# Designing a nanobody against FAM136A

A glutamine sits among the valine, leucines and methionine of a helix near the start of our target, offering a side chain that can both give and accept hydrogen bonds. The target is protein FAM136A from Mamiellaceae, and our binder is a nanobody.

Here is the target: MSGVQLKAVQDLQAQLTKVMEELDHKVFRPQQKAAFQCSIKCTDLRGPQEEMHACLAKCGEPIQRHEAAVMGELQEFQHRVQRCVQQCQDKQATTQDQGKFDKCVSECAVFYQKELASLKPQLMKKR

And here is the starting nanobody: EVQLVESGGGVVQPGGSLRLSCVASRIDIKDTYMAWYRQTPGNQRDWLATIFIKVLILYADSVKGRFTVSRDNAKNTVYLQMNSLRPEDTALYYCRDLNNDYWGQGTLVTVSS

Structure prediction before any mutation:
């Protein structure tokens, strides 16, 4: 790929990595801390062992729900990128031009940088 | 000076599996975007899969669910695991370094009855 085309792909990956890092530090680690604080209170329960185990499971539900939602959104995002690149392959089936394929892939990367920026607020949103 | 050497090709029956390897020299694959292609005689090279550095792996529709790409950074090697092989998968298989635009020599896969 040319330097400009490669830059577009590198920027998409860098942006995705940054989103994942922000999710880790700003969302998941605070939620995990809250889950641990919730779990500490479960050990104060005086009922049967099953009651304490149910309490512990409930403490983890908010982070589990958010992680599942983020995973689903990122998988759907990846599927859209894959479809874009597959369309590049389909178009070049008649042209036999690797340069046109590489350009098409870089255009996908530019487009999906914008789509990722729009997706980020939804990933960060509490569930 | 960059060298990519594919291996692991051979003859296999329909429904069989093969694992291809692409060993890289004079580049560090942990920092490199790698792809797999295949080519039949008289046709262009068809894109199969691209592995970006961490989180993004893309597959062509024709191989999605049957082929898996992976890497081992310590061995400087990219793999293509091919399952449920069909006669139409018969081709010369190449790995490509997208960053430096290098291709390997290819490894032949034959899926025959």
């Amino acid at each position: 790929m040319s330097g400009v085309q490669l830059k577009a792909v590198q920027d998409l990956q860098a942006q995705l990595t940054k989103v994942m890092e922000e999710l880790d530090h700003k969302v998941f680690r605070p939620q995990q801390k809250a889950a641990f604080q919730c779990s500490i209170k479960c050990t104060d329960l005086r009922g049967p062992q099953e009651e304490m185990h149910a309490c512990l499971a409930k403490c983890g539900e908010p982070i589990q729900r958010h992680e599942a939602a983020v995973m689903g959104e990122l998988q759907e995002f990846q599927h859209r990128v894959q479809r874009c690149v597959q369309q590049c392959q389909d178009k070049q089936a008649t042209t036999q031009d690797q340069g046109k394929f590489d350009k098409c892939v870089s255009e996908c990367a530019v487009f999906y940088q914008k789509e990722l920026a729009s997706l980020k607020p939804q990933l960060m949103k509490k569930r | 000076e960059v060298q990519l050497v594919e291996s692991g090709g051979g003859v296999v029956q329909p429904g069989g599996s093969l694992r291809l390897s692409c060993v890289a020299s004079r580049i560090d694959i942990k920092d490199t975007y790698m792809a797999w292609y295949r080519q039949t005689p008289g046709n262009q090279r068809d894109w199969l899969a691209t592995i970006f550095i961490k989180v993004l792996i893309l597959y062509a529709d024709s191989v999605k669910g049957r082929f898996t790409v992976s890497r081992d950074n310590a061995k400087n090697t990219v793999y293509l695991q091919m399952n449920s092989l069909r006669p139409e998968d018969t081709a010369l298989y190449y790995c490509r370094d997208l960053n430096n635009d290098y291709w390997g020599q290819g490894t032949l896969v034959t899926v025959s009855s």

That glutamine is target Q13. Numbering runs sequentially along each chain, not by an antibody scheme. Nothing here is measured in a lab: every structure and every effect is a computed prediction. Each mutant is made from the best design so far, our baseline, and a substitution is carried forward only if it improves on that design.

1. We begin in CDR2 with L58->S, replacing a leucine that rests against target V81 and Q82. By the model's reckoning, this mutant is a weaker binder than the baseline. It has no reliable placement on the target, so we can only infer that small, polar serine leaves a hydrophobic patch uncovered.

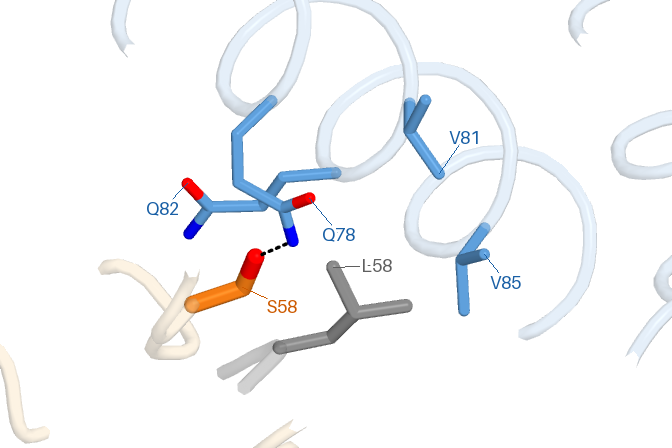
Here is L58->S, with the old side chain in gray, the new one in orange, and target Q78, V81, Q82 and V85 in blue. Each close-up shows one of several predicted models, with close polar atoms joined by dashes; a bond that most other predictions lack is treated as absent in the text.

2. In CDR3, L98->F changes a residue whose backbone hydrogen-bonds to the backbone of target M1. Provided phenylalanine is present, the binder's hold is predicted to loosen. The model settles on no convincing arrangement; perhaps the rigid ring fits poorly where the two backbones meet.

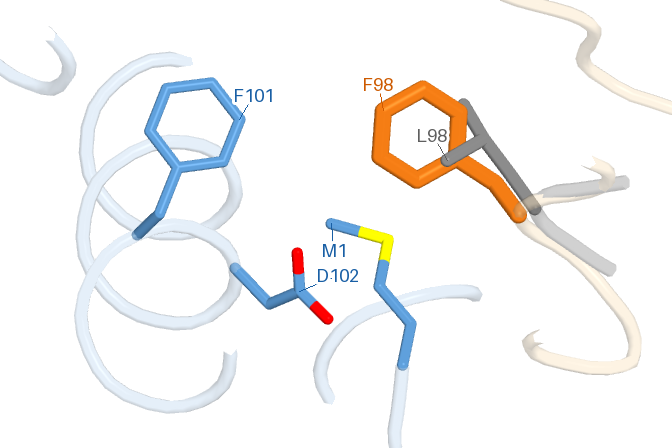
L98->F appears with target M1, F101 and D102.

3. I53->T alters a CDR2 residue that hydrogen-bonds to target Q13 through its backbone. Adding it should make predicted binding tighter, and it enters the baseline. Threonine now lies against Q13, and a smaller, more polar side chain plausibly makes a better neighbor for that amide.

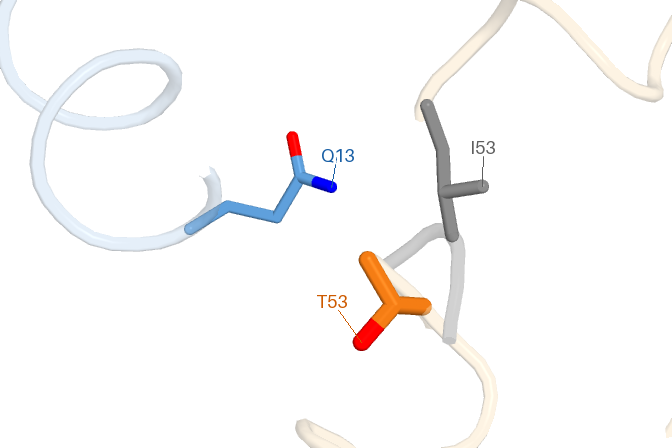
I53->T is shown beside target Q13.

4. T32->K puts lysine at a CDR1 position with no lasting target contact. The model reckons this a far weaker binder and cannot place it with confidence. Contacts don't explain the drop, though a long, charged side chain might disturb the loop's shape.

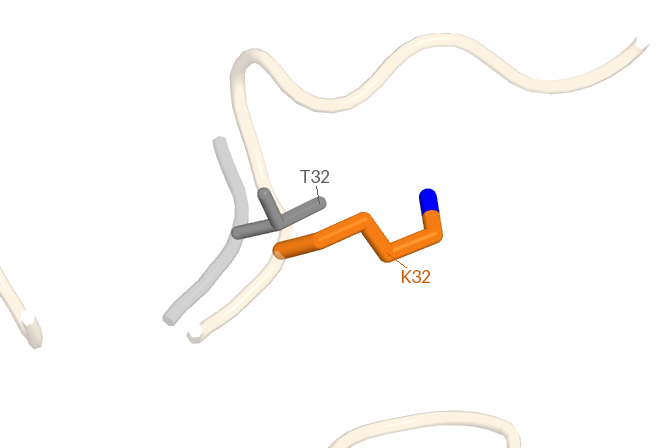
T32->K is shown with no target residue near enough to draw.

5. V55->W enlarges a CDR2 residue that only grazes target L16 and Q78. With tryptophan present, the hold is expected to tighten, so we carry it forward. The ring lies against target M20, and binder L56 gains target V81, although binder Q44 loses a hydrogen bond to the backbone of target T95. The likely benefit is a broad nonpolar face against methionine.

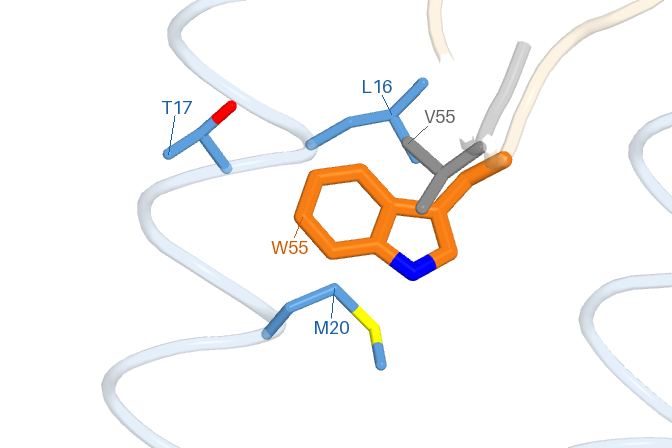
V55->W appears with target L16, T17 and M20.

6. F52->Y adds a hydroxyl to a CDR2 ring that touches target V9. This should leave modelled binding about the same, so the baseline keeps phenylalanine. Tyrosine touches both V9 and Q13 of the target. Q13 also gains a hydrogen bond from binder T53 and contact with binder L56, but loses its bond to binder Y33, and these exchanges may cancel.

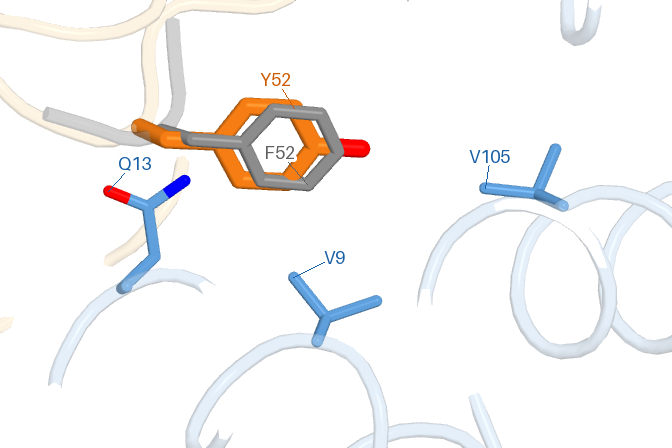
F52->Y is drawn with target V9, Q13 and V105.

7. L58->F replaces the leucine now covering target V81, Q82 and V85. By the model's reckoning, the mutant is about as good a binder as the baseline, and leucine stays. The ring keeps those partners and adds target Q78; binder F52 gains target V105, while binder L56 loses V81. Taken with serine, this suggests that position 58 needs hydrophobic bulk, and that leucine supplies enough.

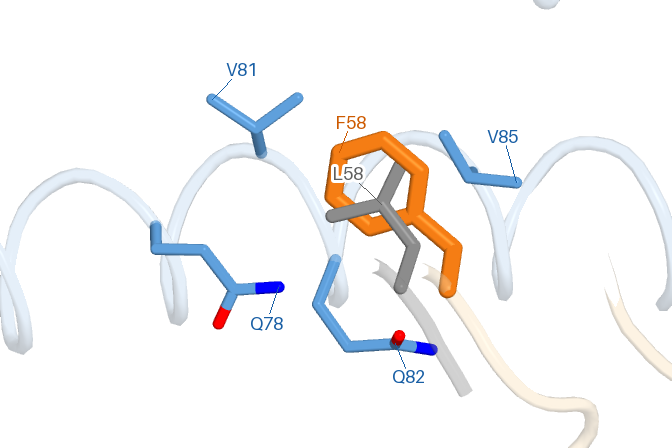
L58->F is shown with target Q78, V81, Q82 and V85.

8. L56->V shortens a CDR2 side chain that spans target L16, Q78 and V81. With valine there, the predicted hold loosens greatly. No trustworthy pose emerges. Valine is still hydrophobic, so the likely trouble is shape: it branches close to the backbone and may fail to bridge the two helices.

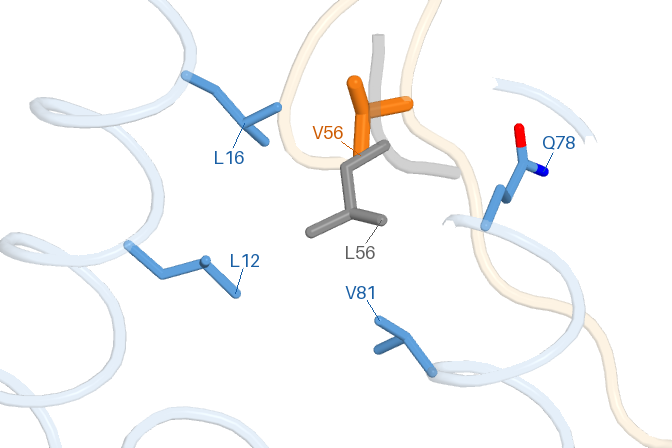
L56->V is laid onto the earlier design's pose, beside target L12, L16, Q78 and V81.

9. Next door, I57->L changes a residue whose backbone hydrogen-bonds to target Q78. The swap should make little difference to computed binding, and we keep isoleucine. That bond survives, while binder Y33 loses touch with target L6. Two similar hydrophobic side chains apparently support this backbone equally well.

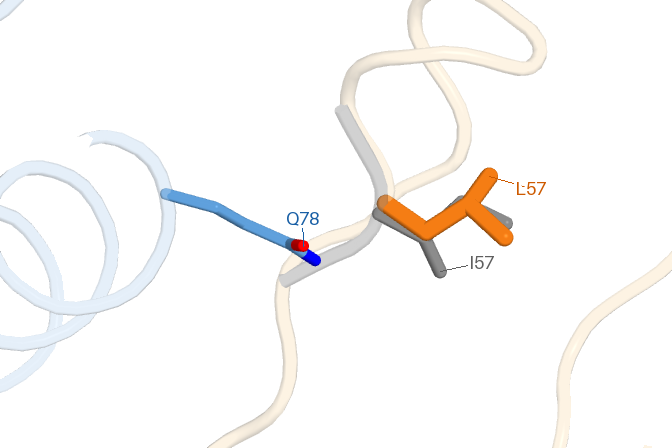
I57->L appears beside target Q78.

10. Y33->A removes a CDR1 ring that touches target L6, V9, Q10 and Q13 and hydrogen-bonds to Q13. The model rates this mutant a stronger binder, and it becomes the baseline. Alanine bonds to Q13 through its backbone. Binder Y37 gains target F101, binder F52 gains target L12, and the backbone of binder R45 bonds to target Q92. Meanwhile binder Y37 and R96 lose contacts with target Q98, and binder T53 leaves Q13. Such widespread change suggests that tyrosine, for all its contacts, obstructs a better seating of the nanobody.

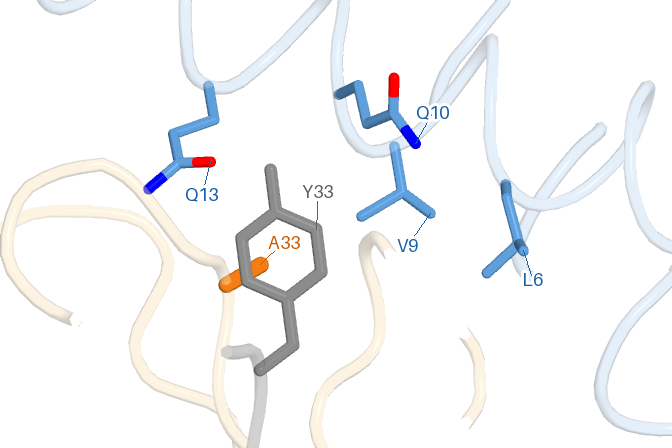
Y33->A is drawn with target L6, V9, Q10 and Q13.

11. D101->V takes the charge off a CDR3 residue that lies against target L6. Provided valine is present, the hold is predicted to loosen. Valine touches target S2 instead; the backbone of binder K30 gains a bond to target Q13, while binder R45 loses its bond to target Q92. Aspartate may better suit the polar groups near the target's amino terminus.

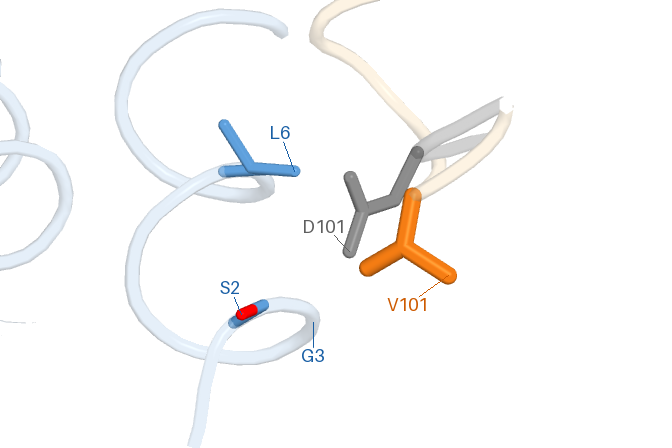
D101->V is shown with target S2, G3 and L6.

12. N100->H changes a CDR3 residue with no persistent target partner. Adding it should leave predicted binding much as it is, so asparagine stays. Histidine finds no steady partner either, which is probably why the swap matters so little.

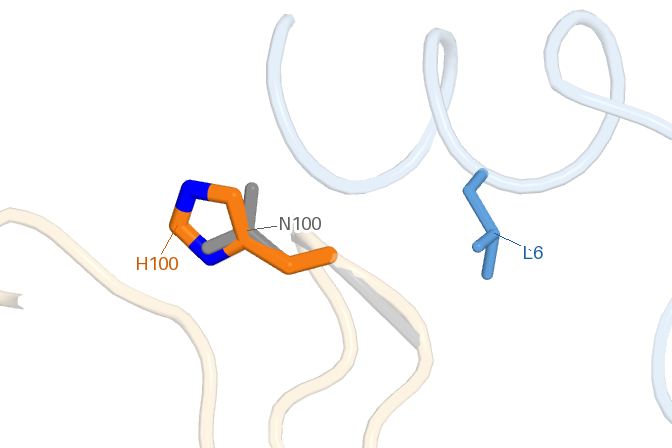
N100->H appears near target L6.

13. We return to F52->Y, with phenylalanine now touching target V9, L12 and Q13 and bonding to Q13 through its backbone. By the model's reckoning, this mutant is a stronger binder, and we adopt it. Tyrosine keeps V9, L12 and the backbone bond. Target Q13 gains a bond to the backbone of binder D31 and contact with binder T53, and binder L56 reaches target F77. Binder L98 and D101 lose target V9 and L6, respectively. The only difference from mutant 6 is alanine at binder position 33, so the room it leaves may be what lets this tyrosine help.

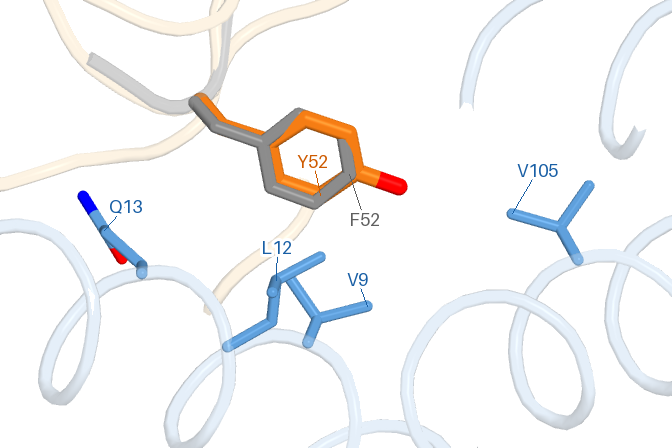
F52->Y is drawn with target V9, L12, Q13 and V105.

14. W55->R puts a charged side chain in place of the ring covering target T17 and M20. With arginine present, the hold is expected to loosen sharply. Arginine touches target M20 and M71, but binder L56 loses target F77, and hydrogen bonds disappear from binder N99 to target Q13 and from binder D101 to target M1. A charge is probably poorly accommodated between methionines.

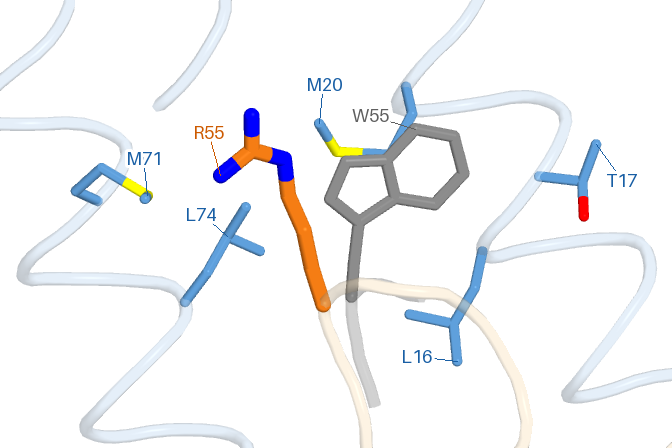
W55->R is shown among target L16, T17, M20, M71 and L74.

15. A33->Q lengthens a side chain that just brushes target V9 and Q13. Adding it should make computed binding far weaker. Glutamine touches both, hydrogen-bonding to Q13 and to the backbone of V9. Yet binder D31 loses its bond to Q13, binder Y52 loses target L12, and binder L56 loses target F77. As with tyrosine at 33, local contacts seem to come at the expense of the wider fit.

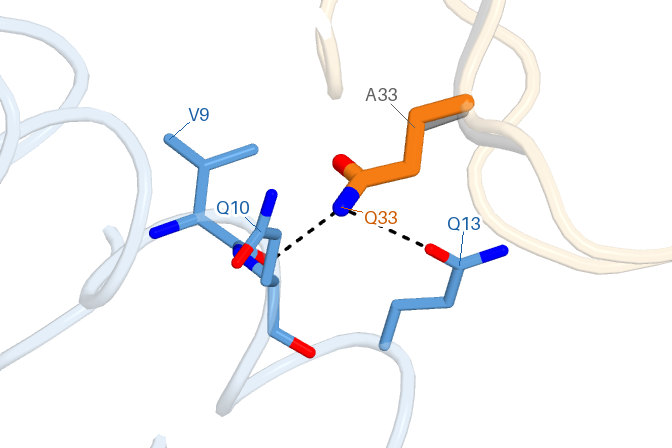
A33->Q appears with target V9, Q10 and Q13.

16. N99->L replaces a CDR3 asparagine that hydrogen-bonds to target Q13 and also touches target Q10, bonding to it through the backbone. The model judges this mutant a weaker binder. Leucine still touches Q10 but makes neither bond. Q13 trades the backbone of binder D31 for those of K30 and A33, and binder D101 lets go of target M1. The asparagine's amide likely helps organize this polar network.

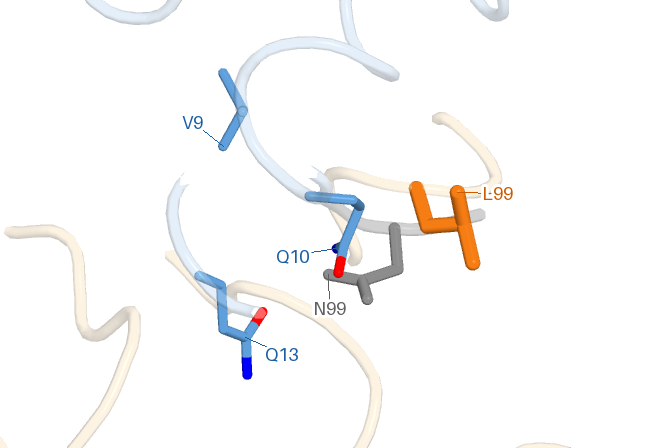
N99->L is drawn with target V9, Q10 and Q13.

17. W55->V restores the original residue where tryptophan meets target T17 and M20. With valine back, the predicted hold loosens greatly. Valine touches target L16, M20 and L74, but binder T53, L56 and D101 lose contacts with target Q13, F77 and M1, respectively. Being hydrophobic is apparently not enough here; the ring's size may set how the whole loop sits.

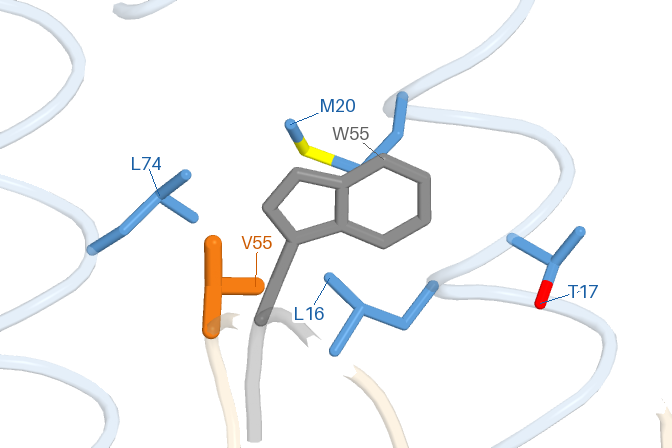
W55->V is shown with target L16, T17, M20 and L74.

18. I57->S puts a small polar side chain on the backbone that bonds to target Q78. This should make modelled binding much weaker. The bond persists, but binder Y52 loses target V9, binder L56 loses target V81, and target Q13 switches from the backbone of binder D31 to that of A33. Since leucine is tolerated, hydrophobic bulk at 57 probably braces CDR2.

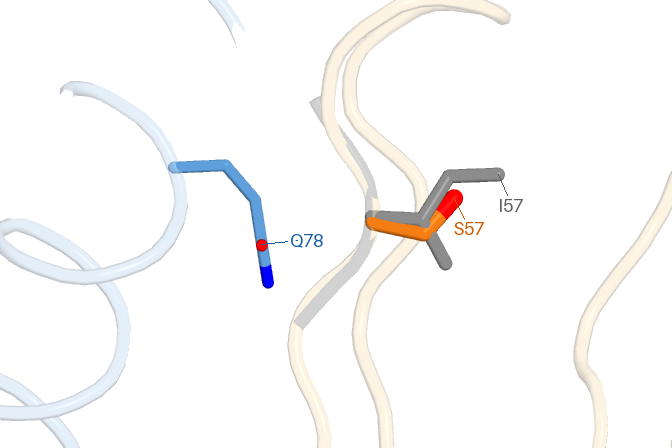
I57->S appears beside target Q78.

19. L56->Y enlarges the leucine now nestled among target L12, L16, F77, Q78 and V81. By the model's reckoning, this is a far weaker binder than the baseline. There is no dependable pose to inspect, but tyrosine may be too large and polar for a groove in which valine seems too short.

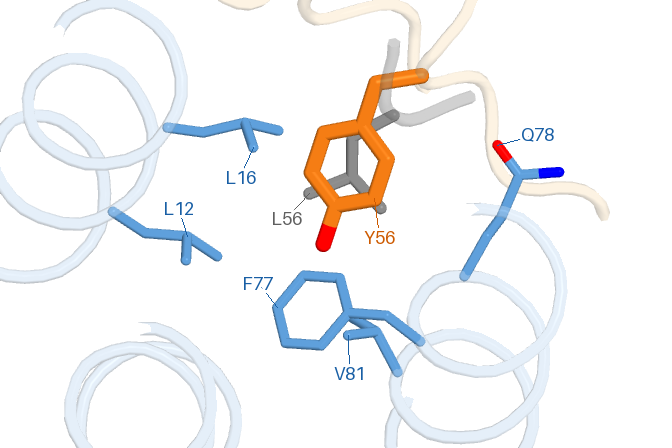
L56->Y is laid onto the earlier design's pose, among target L12, L16, F77, Q78 and V81.

The best design overall is mutant 13, carrying Y33->A + F52->Y + I53->T + V55->W. It is predicted to bind far better than the start, and its interface is modelled with confidence.

Here is its sequence: EVQLVESGGGVVQPGGSLRLSCVASRIDIKDTAMAWYRQTPGNQRDWLATIYTKWLILYADSVKGRFTVSRDNAKNTVYLQMNSLRPEDTALYYCRDLNNDYWGQGTLVTVSS

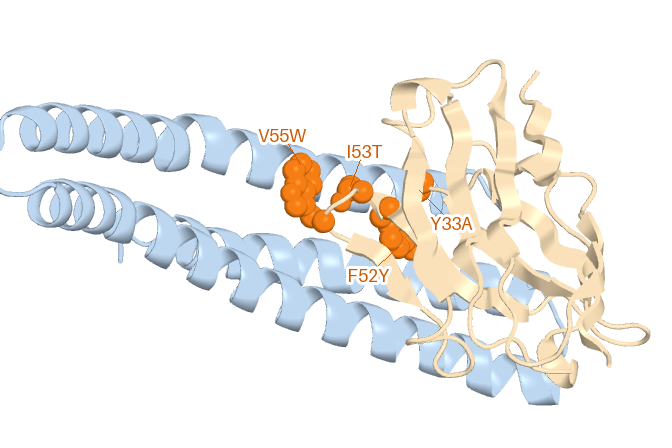
The whole final complex shows the target in pale blue and the binder in pale orange, with side chains that differ from the start as orange spheres.

So what does this target want? The predictions favor a CDR2 that fits the hydrophobic surface between its helices. That means leucine at binder position 56, tryptophan at 55 against target T17 and M20, and leucine or phenylalanine at 58 over target V81 and V85. At binder position 57, they favor isoleucine or leucine behind the backbone bond to target Q78.

Around target Q13, they favor room and well-placed polar groups on the binder: alanine at 33, threonine at 53, asparagine at 99 and, once 33 is small, tyrosine at 52. Farther out, binder D101 and L98 meet target M1, and binder R96 forms a salt bridge with target D102. Framework residues Y37, W47 and W103 cover the target's surface around V85, Q98 and F101, though neither they nor R96 are varied here.

The predictions disfavor binders with valine or tyrosine at 56, arginine or valine at 55, or serine at 57 or 58. They also count against lysine at 32, phenylalanine at 98, and hydrophobic replacements at 99 and 101. And at 33 they favor keeping the side chain small, even when a larger one would touch more of the target.